# Varying a nanobody against YdaS

The target is the putative transcriptional regulator YdaS from Escherichia coli.

Target sequence: MKKENYSFKQACAVVGGQSAMARLLGVSPPSVNQWIKGVRQLPAERCPAIERATRGEVLCEELRPDIDWSYLRRSACCSQNMSVKQLNDSNKSSFDHT

Starting nanobody, numbered sequentially along the chain: QWQLVESGGGLVQAGGSLRLSCTASGFAFRKYKMGWYRQTAGNEREWVAFIFRSGTTDYADSVKGRFTISRDNAKNTVYLQMNSLKPEDTAVYYCAAANWGRRGYYYEKYEYWGQGTPVTVSS

Folding the sequences together gives this model.
């Protein structure tokens, strides 16, 4: 009961409900409900699609705080060309503390 | 310096209405999701409502249909309209702001709380 994934519940609300999330992810509505209730853990591999679907309102870091998302984001960047957005921000280091 | 200032609390009869306000300063209000929490003596703070940057809202089951959260980005203010008040709604109500800012490959959470405004609903 108290093991609900509140961040995923919020993500469902942002996209228009549990059925809307199920359609967006290509999964059954019972699967979405089980992830909200914590009967099954929300799979980490689903989190990027959820973040994209909410347009960043709910982040991977919120959906699965136990996963080192900063490492994964860094690894994906190193294996691909930098995005135009990252190039436009190149005057500030990714590790700039100011 | 950031600030969140709640107002609009007070004493009201059961069945009555109150409108709480929370005015923000010192941070980019429009980038923050805003929420209301409440706390009674000797209990943990309980979530009441959220409003996202997009304007999407969500409510605790105990207040759904009676309370409405809204925001006015031009006034840096979030509101909680409380209708059909019950004695069990008696609490100190807190405004909260949360945002996740990106720093390179990681996100930092920024979270701010007001001082609270007391609401008493008499039977």
């Amino acid at each position: 009961m108290k093991k609900e994934n509140y961040s995923f519940k919020q993500a469902c609300a942002v996209v228009g409900g549990q059925s809307a999330m199920a359609r967006l992810l290509g999964v059954s509505p019972p699967s979405v409900n089980q992830w909200i209730k914590g009967v099954r853990q929300l799979p980490a591999e689903r989190c990027p699609a959820i973040e994209r679907a909410t347009r960043g309102e709910v982040l991977c870091e919120e959906l699965r705080p136990d996963i080192d998302w900063s490492y994964l984001r860094r690894s994906a960047c190193c294996s691909q060309n930098m995005s135009v957005k990252q190039l436009n921000d190149s005057n500030k280091s990714s590790f700039d503390h100011t | 310096q950031w600030q969140l200032v709640e107002s609009g609390g007070g004493l009201v009869q059961a069945g009555g209405s109150l409108r709480l306000s929370c005015t923000a300063s010192g941070f980019a209000f429009r980038k923050y999701k805003m929420g209301w929490y409440r706390q009674t003596a000797g209990n943990e703070r309980e979530w009441v409502a959220f409003i996202f940057r997009s304007g999407t809202t969500d409510y605790a089951d105990s207040v759904k249909g009676r309370f409405t959260i809204s925001r006015d980005n031009a006034k840096n203010t979030v509101y909680l309209q409380m209708n059909s008040l019950k004695p069990e709604d008696t609490a100190v109500y807190y405004c909260a702001a949360a945002n996740w800012g990106r720093r390179g490959y990681y996100y930092e959470k920024y979270e701010y709380w007001g001082q609270g405004t007391p609401v008493t609903v008499s039977s």

All structures and outcomes here are computed predictions, and none has been checked by experiment.

## The CDR3 loop

Trial 1 makes the change W100Y in the binder's CDR3, and it is predicted to be harmless. Tryptophan rests against target L59, E61 and E62. In a shifted pose, the smaller tyrosine keeps L59 and E62, loses E61 and hydrogen-bonds to the backbone of target S93. The trade looks even, and the starting design remains the incumbent, the best so far.

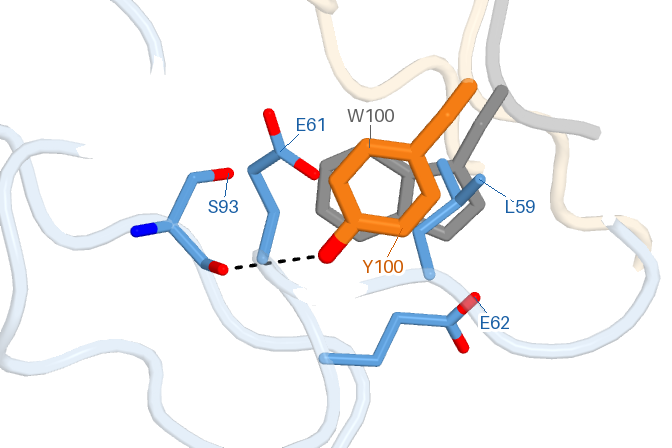
W100Y with target L59, E61, E62 and S93, showing the old side chain in gray, the new one in orange and target residues in blue. Dashes in these pictures mark polar contacts in a single prediction; only those that persist from model to model count as bonds in the text.

Trial 2 tries G101V next door, and predicted binding is stronger. Glycine has no steady contact, whereas valine leans on target K92. The pose moves, adding a salt bridge from binder D58 to target K9 and bringing CDR3 against target L87 and N88. Valine may help both by adding nonpolar surface and by stiffening the loop. G101V is carried forward.

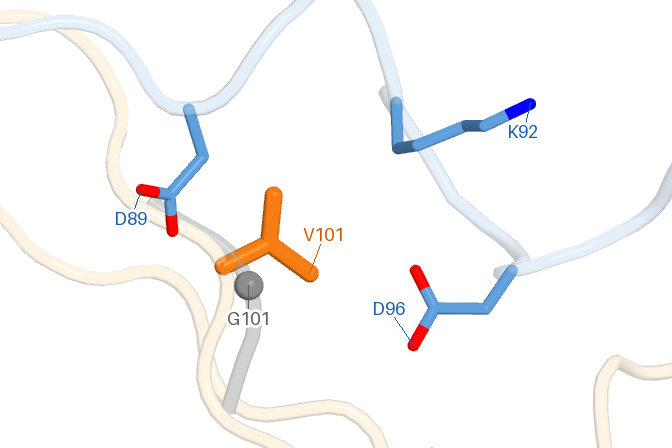
G101V with target D89, K92 and D96.

In trial 3, Y105G is predicted to diminish binding. This CDR3 tyrosine lies across a helical patch formed by target R73, R74, C77, V84 and L87. With glycine, the binder cannot be placed reliably, which suggests that the ring's broad surface helps anchor it.

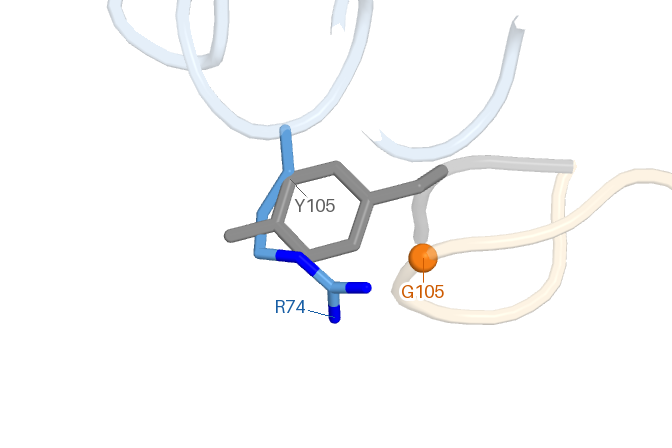
Y105G with target R74, the old binder overlaid on the new pose.

## CDR1 and the target's tail

Trial 4 introduces A28T in CDR1, which is predicted to be tolerated. Alanine only grazes target D96, while threonine touches H97 and T98 and hydrogen-bonds to their backbone. Elsewhere, binder F52 loses target E57 and binder Y107 loses target E61, perhaps offsetting the gain. The incumbent stays.

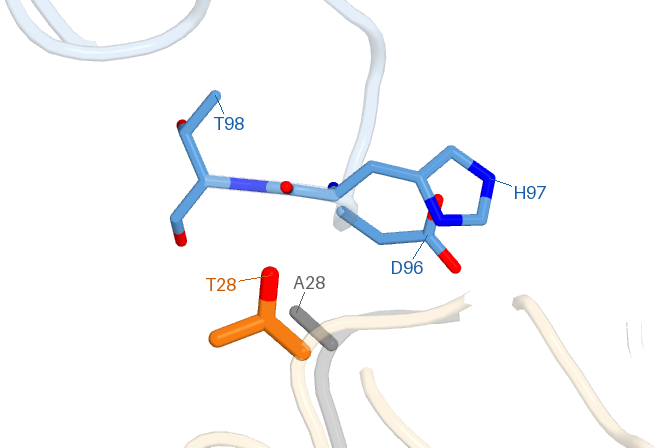
A28T with target D96, H97 and T98.

## CDR3 near target K92

R103D, the change in trial 5, underperforms in silico. Arginine lies against target K92, but the shorter aspartate finds no steady partner, although its charge might seem to suit a lysine. The pose shifts toward new framework contacts with target Y6, and CDR3 gives up contacts with target L87 and N88. Reach may matter more than charge here.

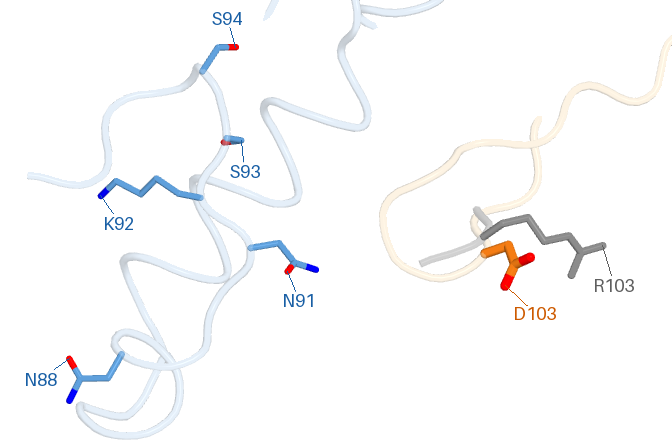
R103D with target N88, N91, K92, S93 and S94.

Trial 6 makes Y110A, late in CDR3, and predicted binding is much weaker. The tyrosine only brushes target K92, yet with alanine no dependable pose emerges. So slight a contact does not explain the loss, though the ring may support the loop's own shape.

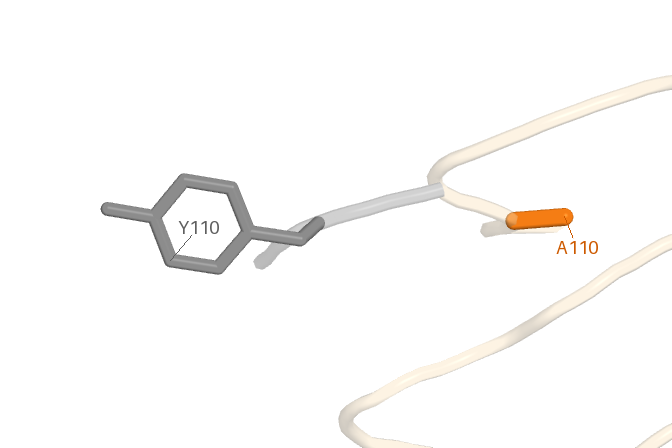
Y110A, with the old binder overlaid on the new pose.

## CDR2 near target Q10 and E57

In trial 7, F52N in CDR2 is predicted to be advantageous. Phenylalanine presses against target Q10, V14, E57 and V58, while asparagine just skims V14 and E57. Lost contact does not itself explain a gain, but a bulky ring may fit this partly polar spot awkwardly. The incumbent now carries G101V and F52N.

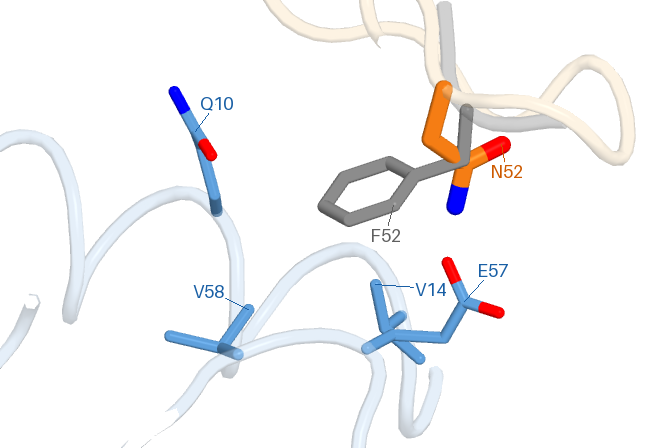
F52N with target Q10, V14, E57 and V58.

## CDR3 around target L59

Trial 8 pairs G104I with Y107R in CDR3, and the combination is predicted to be severely damaging. In the incumbent, the G104 backbone hydrogen-bonds to target N88, and Y107 sits on target L59, E61 and R73. The variant has no trustworthy placement. Isoleucine could strain the loop, or arginine could repel target R73, but their effects cannot be separated.

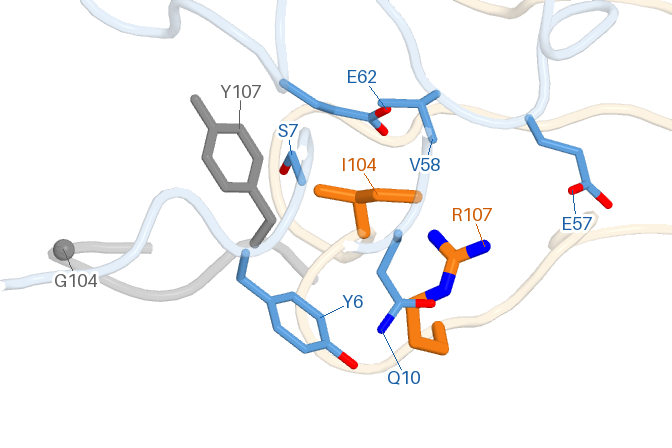
G104I and Y107R with target Y6, S7, Q10, E57, V58 and E62, the old binder overlaid on the new pose.

Trial 9 applies W100Y to the current incumbent, and predicted binding is essentially unchanged. Tyrosine again keeps target L59 and E62 and drops E61, this time hydrogen-bonding to target K92. The shifted pose gains contacts with the target's tail and loses some at S70 and R73. Either aromatic seems to serve, and W100 stays.

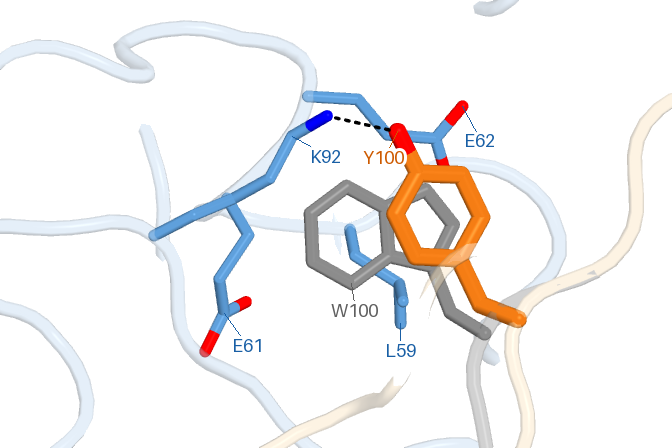
W100Y with target L59, E61, E62 and K92.

With R102N and Y107T, both in CDR3, trial 10 underperforms badly in silico. Binder R102 sits near the like charge of target R73, but it also touches target L87 and hydrogen-bonds to its backbone. Threonine, meanwhile, is probably too short to span target L59, E61 and R73 as Y107 does. The resulting pose is uncertain, and either change could be responsible.

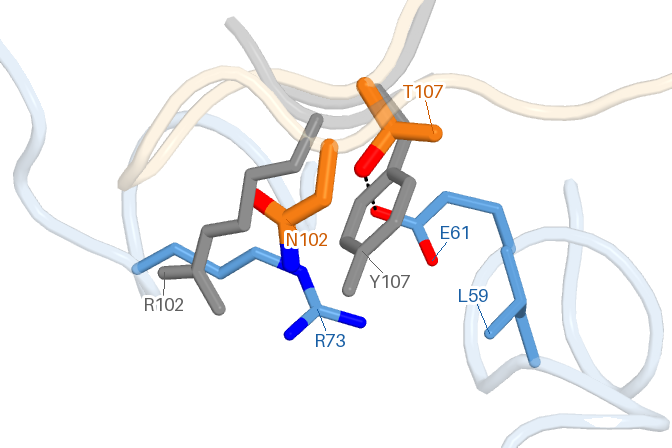
R102N and Y107T with target L59, E61 and R73, the old binder overlaid on the new pose.

## The end of CDR2

Trial 11 makes Y59E in the binder, which is predicted to be harmless. Both tyrosine and glutamate make only glancing contact with target K9, so the new negative charge yields no salt bridge. The pose shifts and sheds contacts with target A13 and S70. The change is not kept.

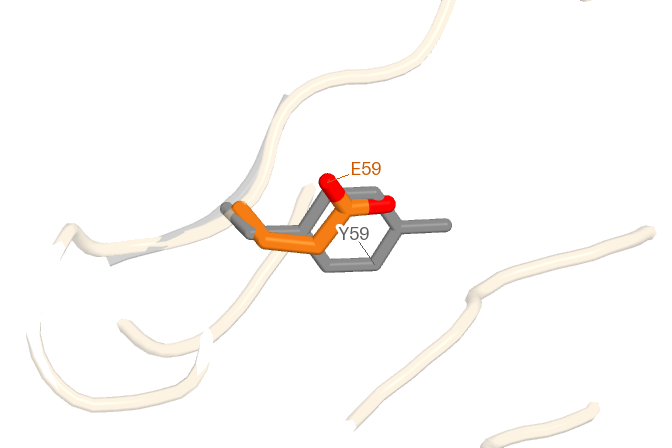
Y59E in close-up.

## CDR1 and CDR3

Trial 12 combines K33S in CDR1 with Y107W in CDR3, and predicted binding is far weaker. Binder K33 forms a salt bridge with target E62 and a hydrogen bond to the backbone of target E57. Serine lacks that charge and reach, while tryptophan may crowd the tyrosine's site on target L59, E61 and R73. No reliable pose remains, and neither change can be blamed alone.

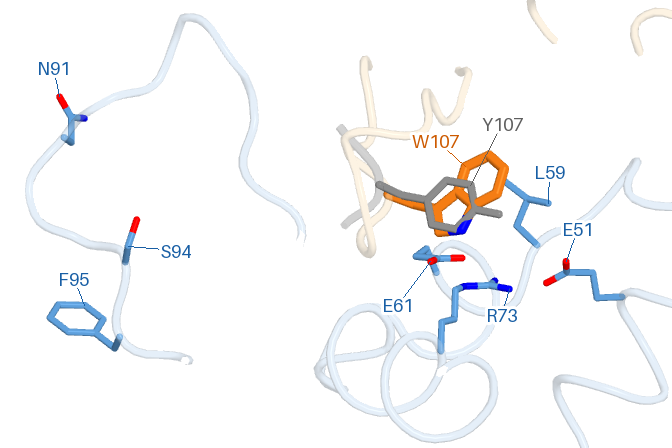
Y107W with target residues including L59, E61 and R73.

A28T returns in trial 13 and is again predicted to be tolerated. Here alanine has no steady contact, and threonine merely grazes target S93. The binder's first residues pick up target F95 and T98, while its CDR3 aromatics lose contacts at target E61, S70 and R73. The incumbent holds.

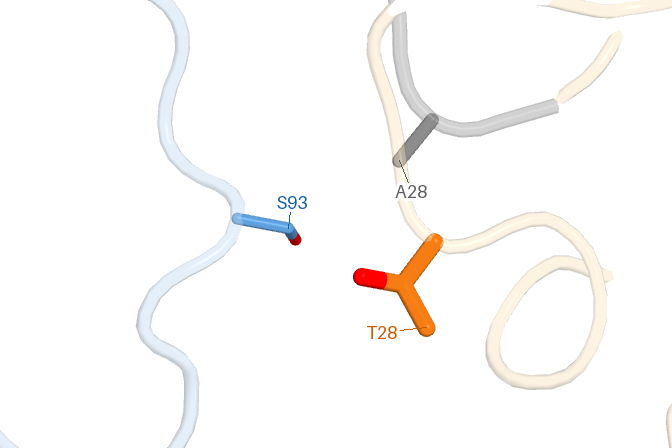
A28T with target S93.

Trial 14 reverses a CDR1 charge with K31D, leaving predicted binding about level. Neither lysine nor aspartate has a lasting contact with the target, which probably explains the indifference, even though the pose moves. K31 is retained.

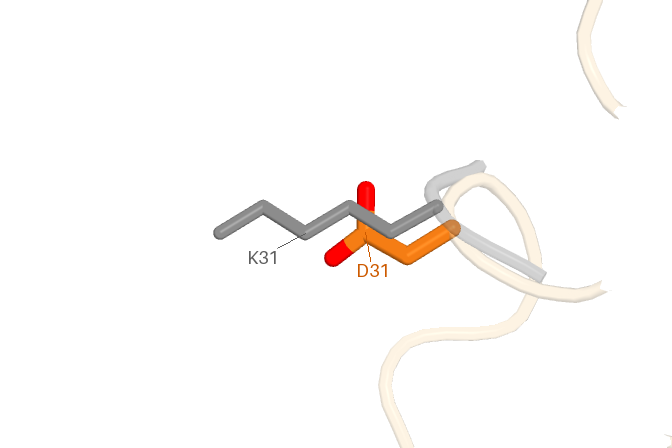
K31D in close-up.

In trial 15, the CDR3 changes W100Y and R102G are predicted to diminish binding sharply. W100 normally covers target L59, E61 and E62 while R102 holds target L87, but the variant settles into no credible pose. Since W100Y alone is tolerated in this same incumbent, suspicion falls on R102G, by itself or in combination. Glycine removes the long side chain and may loosen the loop.

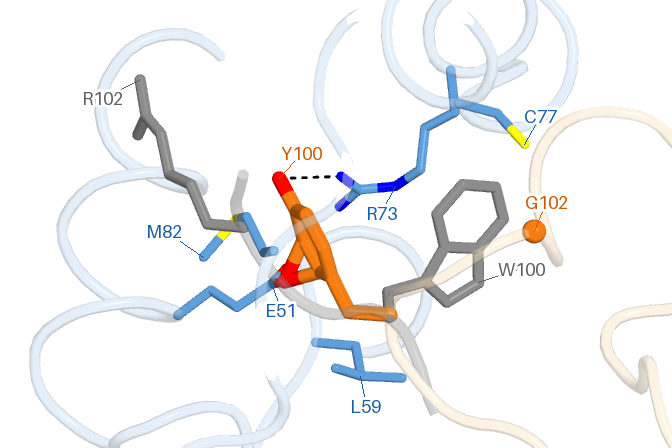
W100Y and R102G with target E51, L59, R73, C77 and M82, the old binder overlaid on the new pose.

## CDR2 and CDR1

Trial 16 places T57L in the binder's CDR2, where it is predicted to boost binding. Threonine and leucine both just brush target A13. Elsewhere, binder K33 loses its hydrogen bond to the backbone of target E57, and binder D58 leaves A13. These contacts do not explain the improvement. T57L joins G101V and F52N in the incumbent.

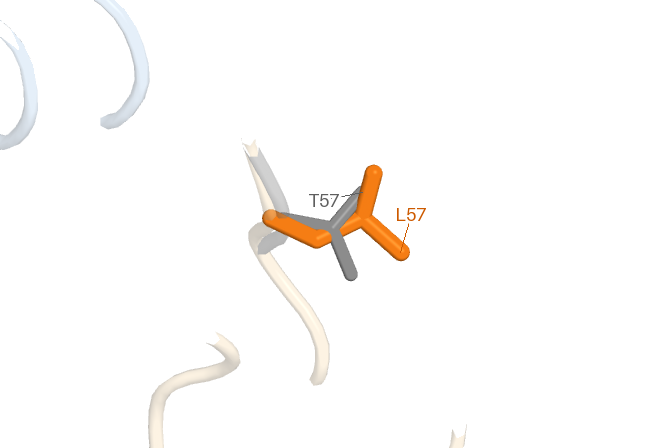
T57L in close-up.

Trial 17 brings A28T and K31D together in CDR1, and the pair is predicted to be harmless. Neither position engages the target steadily, before or after. Binder K33 and N52 gain hydrogen bonds to target E57 without apparent benefit, and the incumbent is unchanged.

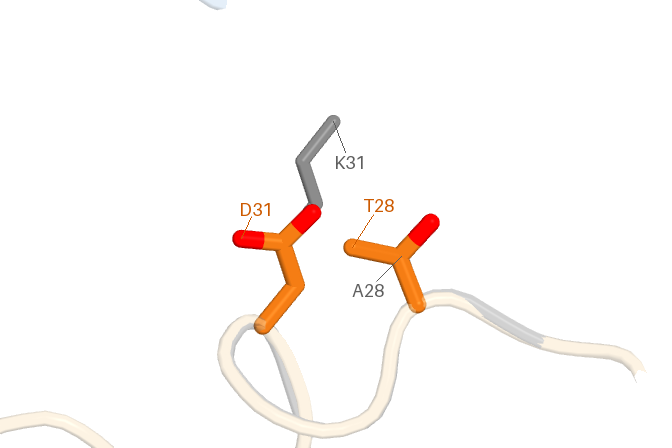
A28T and K31D, with the old binder overlaid on the new pose.

Trial 18 combines A28T in CDR1 with N52L in CDR2 and outperforms the incumbent in silico. Threonine meets target F95, where alanine had no steady partner. Leucine settles against target Q10 and E57, whereas asparagine only skimmed V14 and E57. In the shifted pose, binder F50 reaches target K9 and binder S54 adds a hydrogen bond to target E57. Leucine may fill the site without a ring's bulk, but it is never tried alone, so the credit belongs to the pair. Both changes are kept.

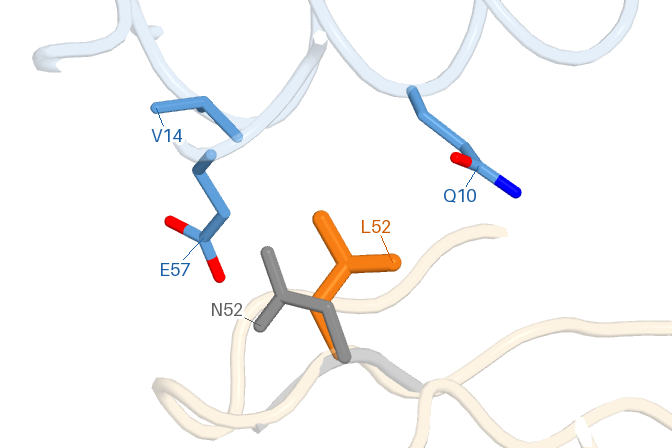
N52L with target Q10, V14 and E57, the old binder overlaid on the new pose.

## The whole interface

The best design overall differs from the start by A28T, F52L, T57L and G101V, and its predicted binding is far stronger.

Final sequence: QWQLVESGGGLVQAGGSLRLSCTASGFTFRKYKMGWYRQTAGNEREWVAFILRSGTLDYADSVKGRFTISRDNAKNTVYLQMNSLKPEDTAVYYCAAANWVRRGYYYEKYEYWGQGTPVTVSS

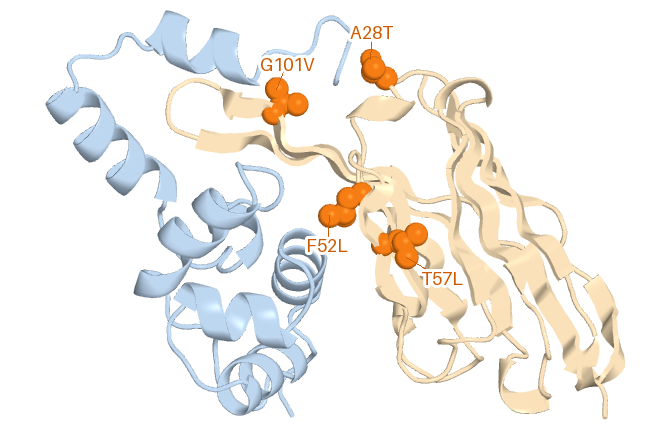
The final complex, with the target in pale blue, the binder in pale orange and the side chains that differ from the start as orange spheres.

The predictions favor an aromatic CDR3. Binder W100 and Y107 cover the surface around target L59, Y105 lies on target R74, C77 and L87, and Y106 meets target S70. Position 100 accepts tryptophan or tyrosine, and tyrosine at 110 is strongly preferred to alanine. Between the rings, valine is favored over glycine at 101 and arginine over aspartate at 103. R102, G104 and Y107 are best retained, as is K33 opposite target E62, though the evidence for these comes from paired changes.

On the target helix running from Y6 to V14, the modelled interface uses the rings of binder W47 and F50 and a salt bridge from binder D58 to target K9. Nearby, the predictions favor leucine at binder position 57 and something smaller than phenylalanine at 52, with leucine alongside T28 faring best. Binder positions 31 and 59 tolerate acidic residues.

What the predictions discourage is stripping CDR3 of its large side chains, or judging a change by added contacts alone. Extra hydrogen bonds to the target's tail repeatedly leave predicted binding where it was.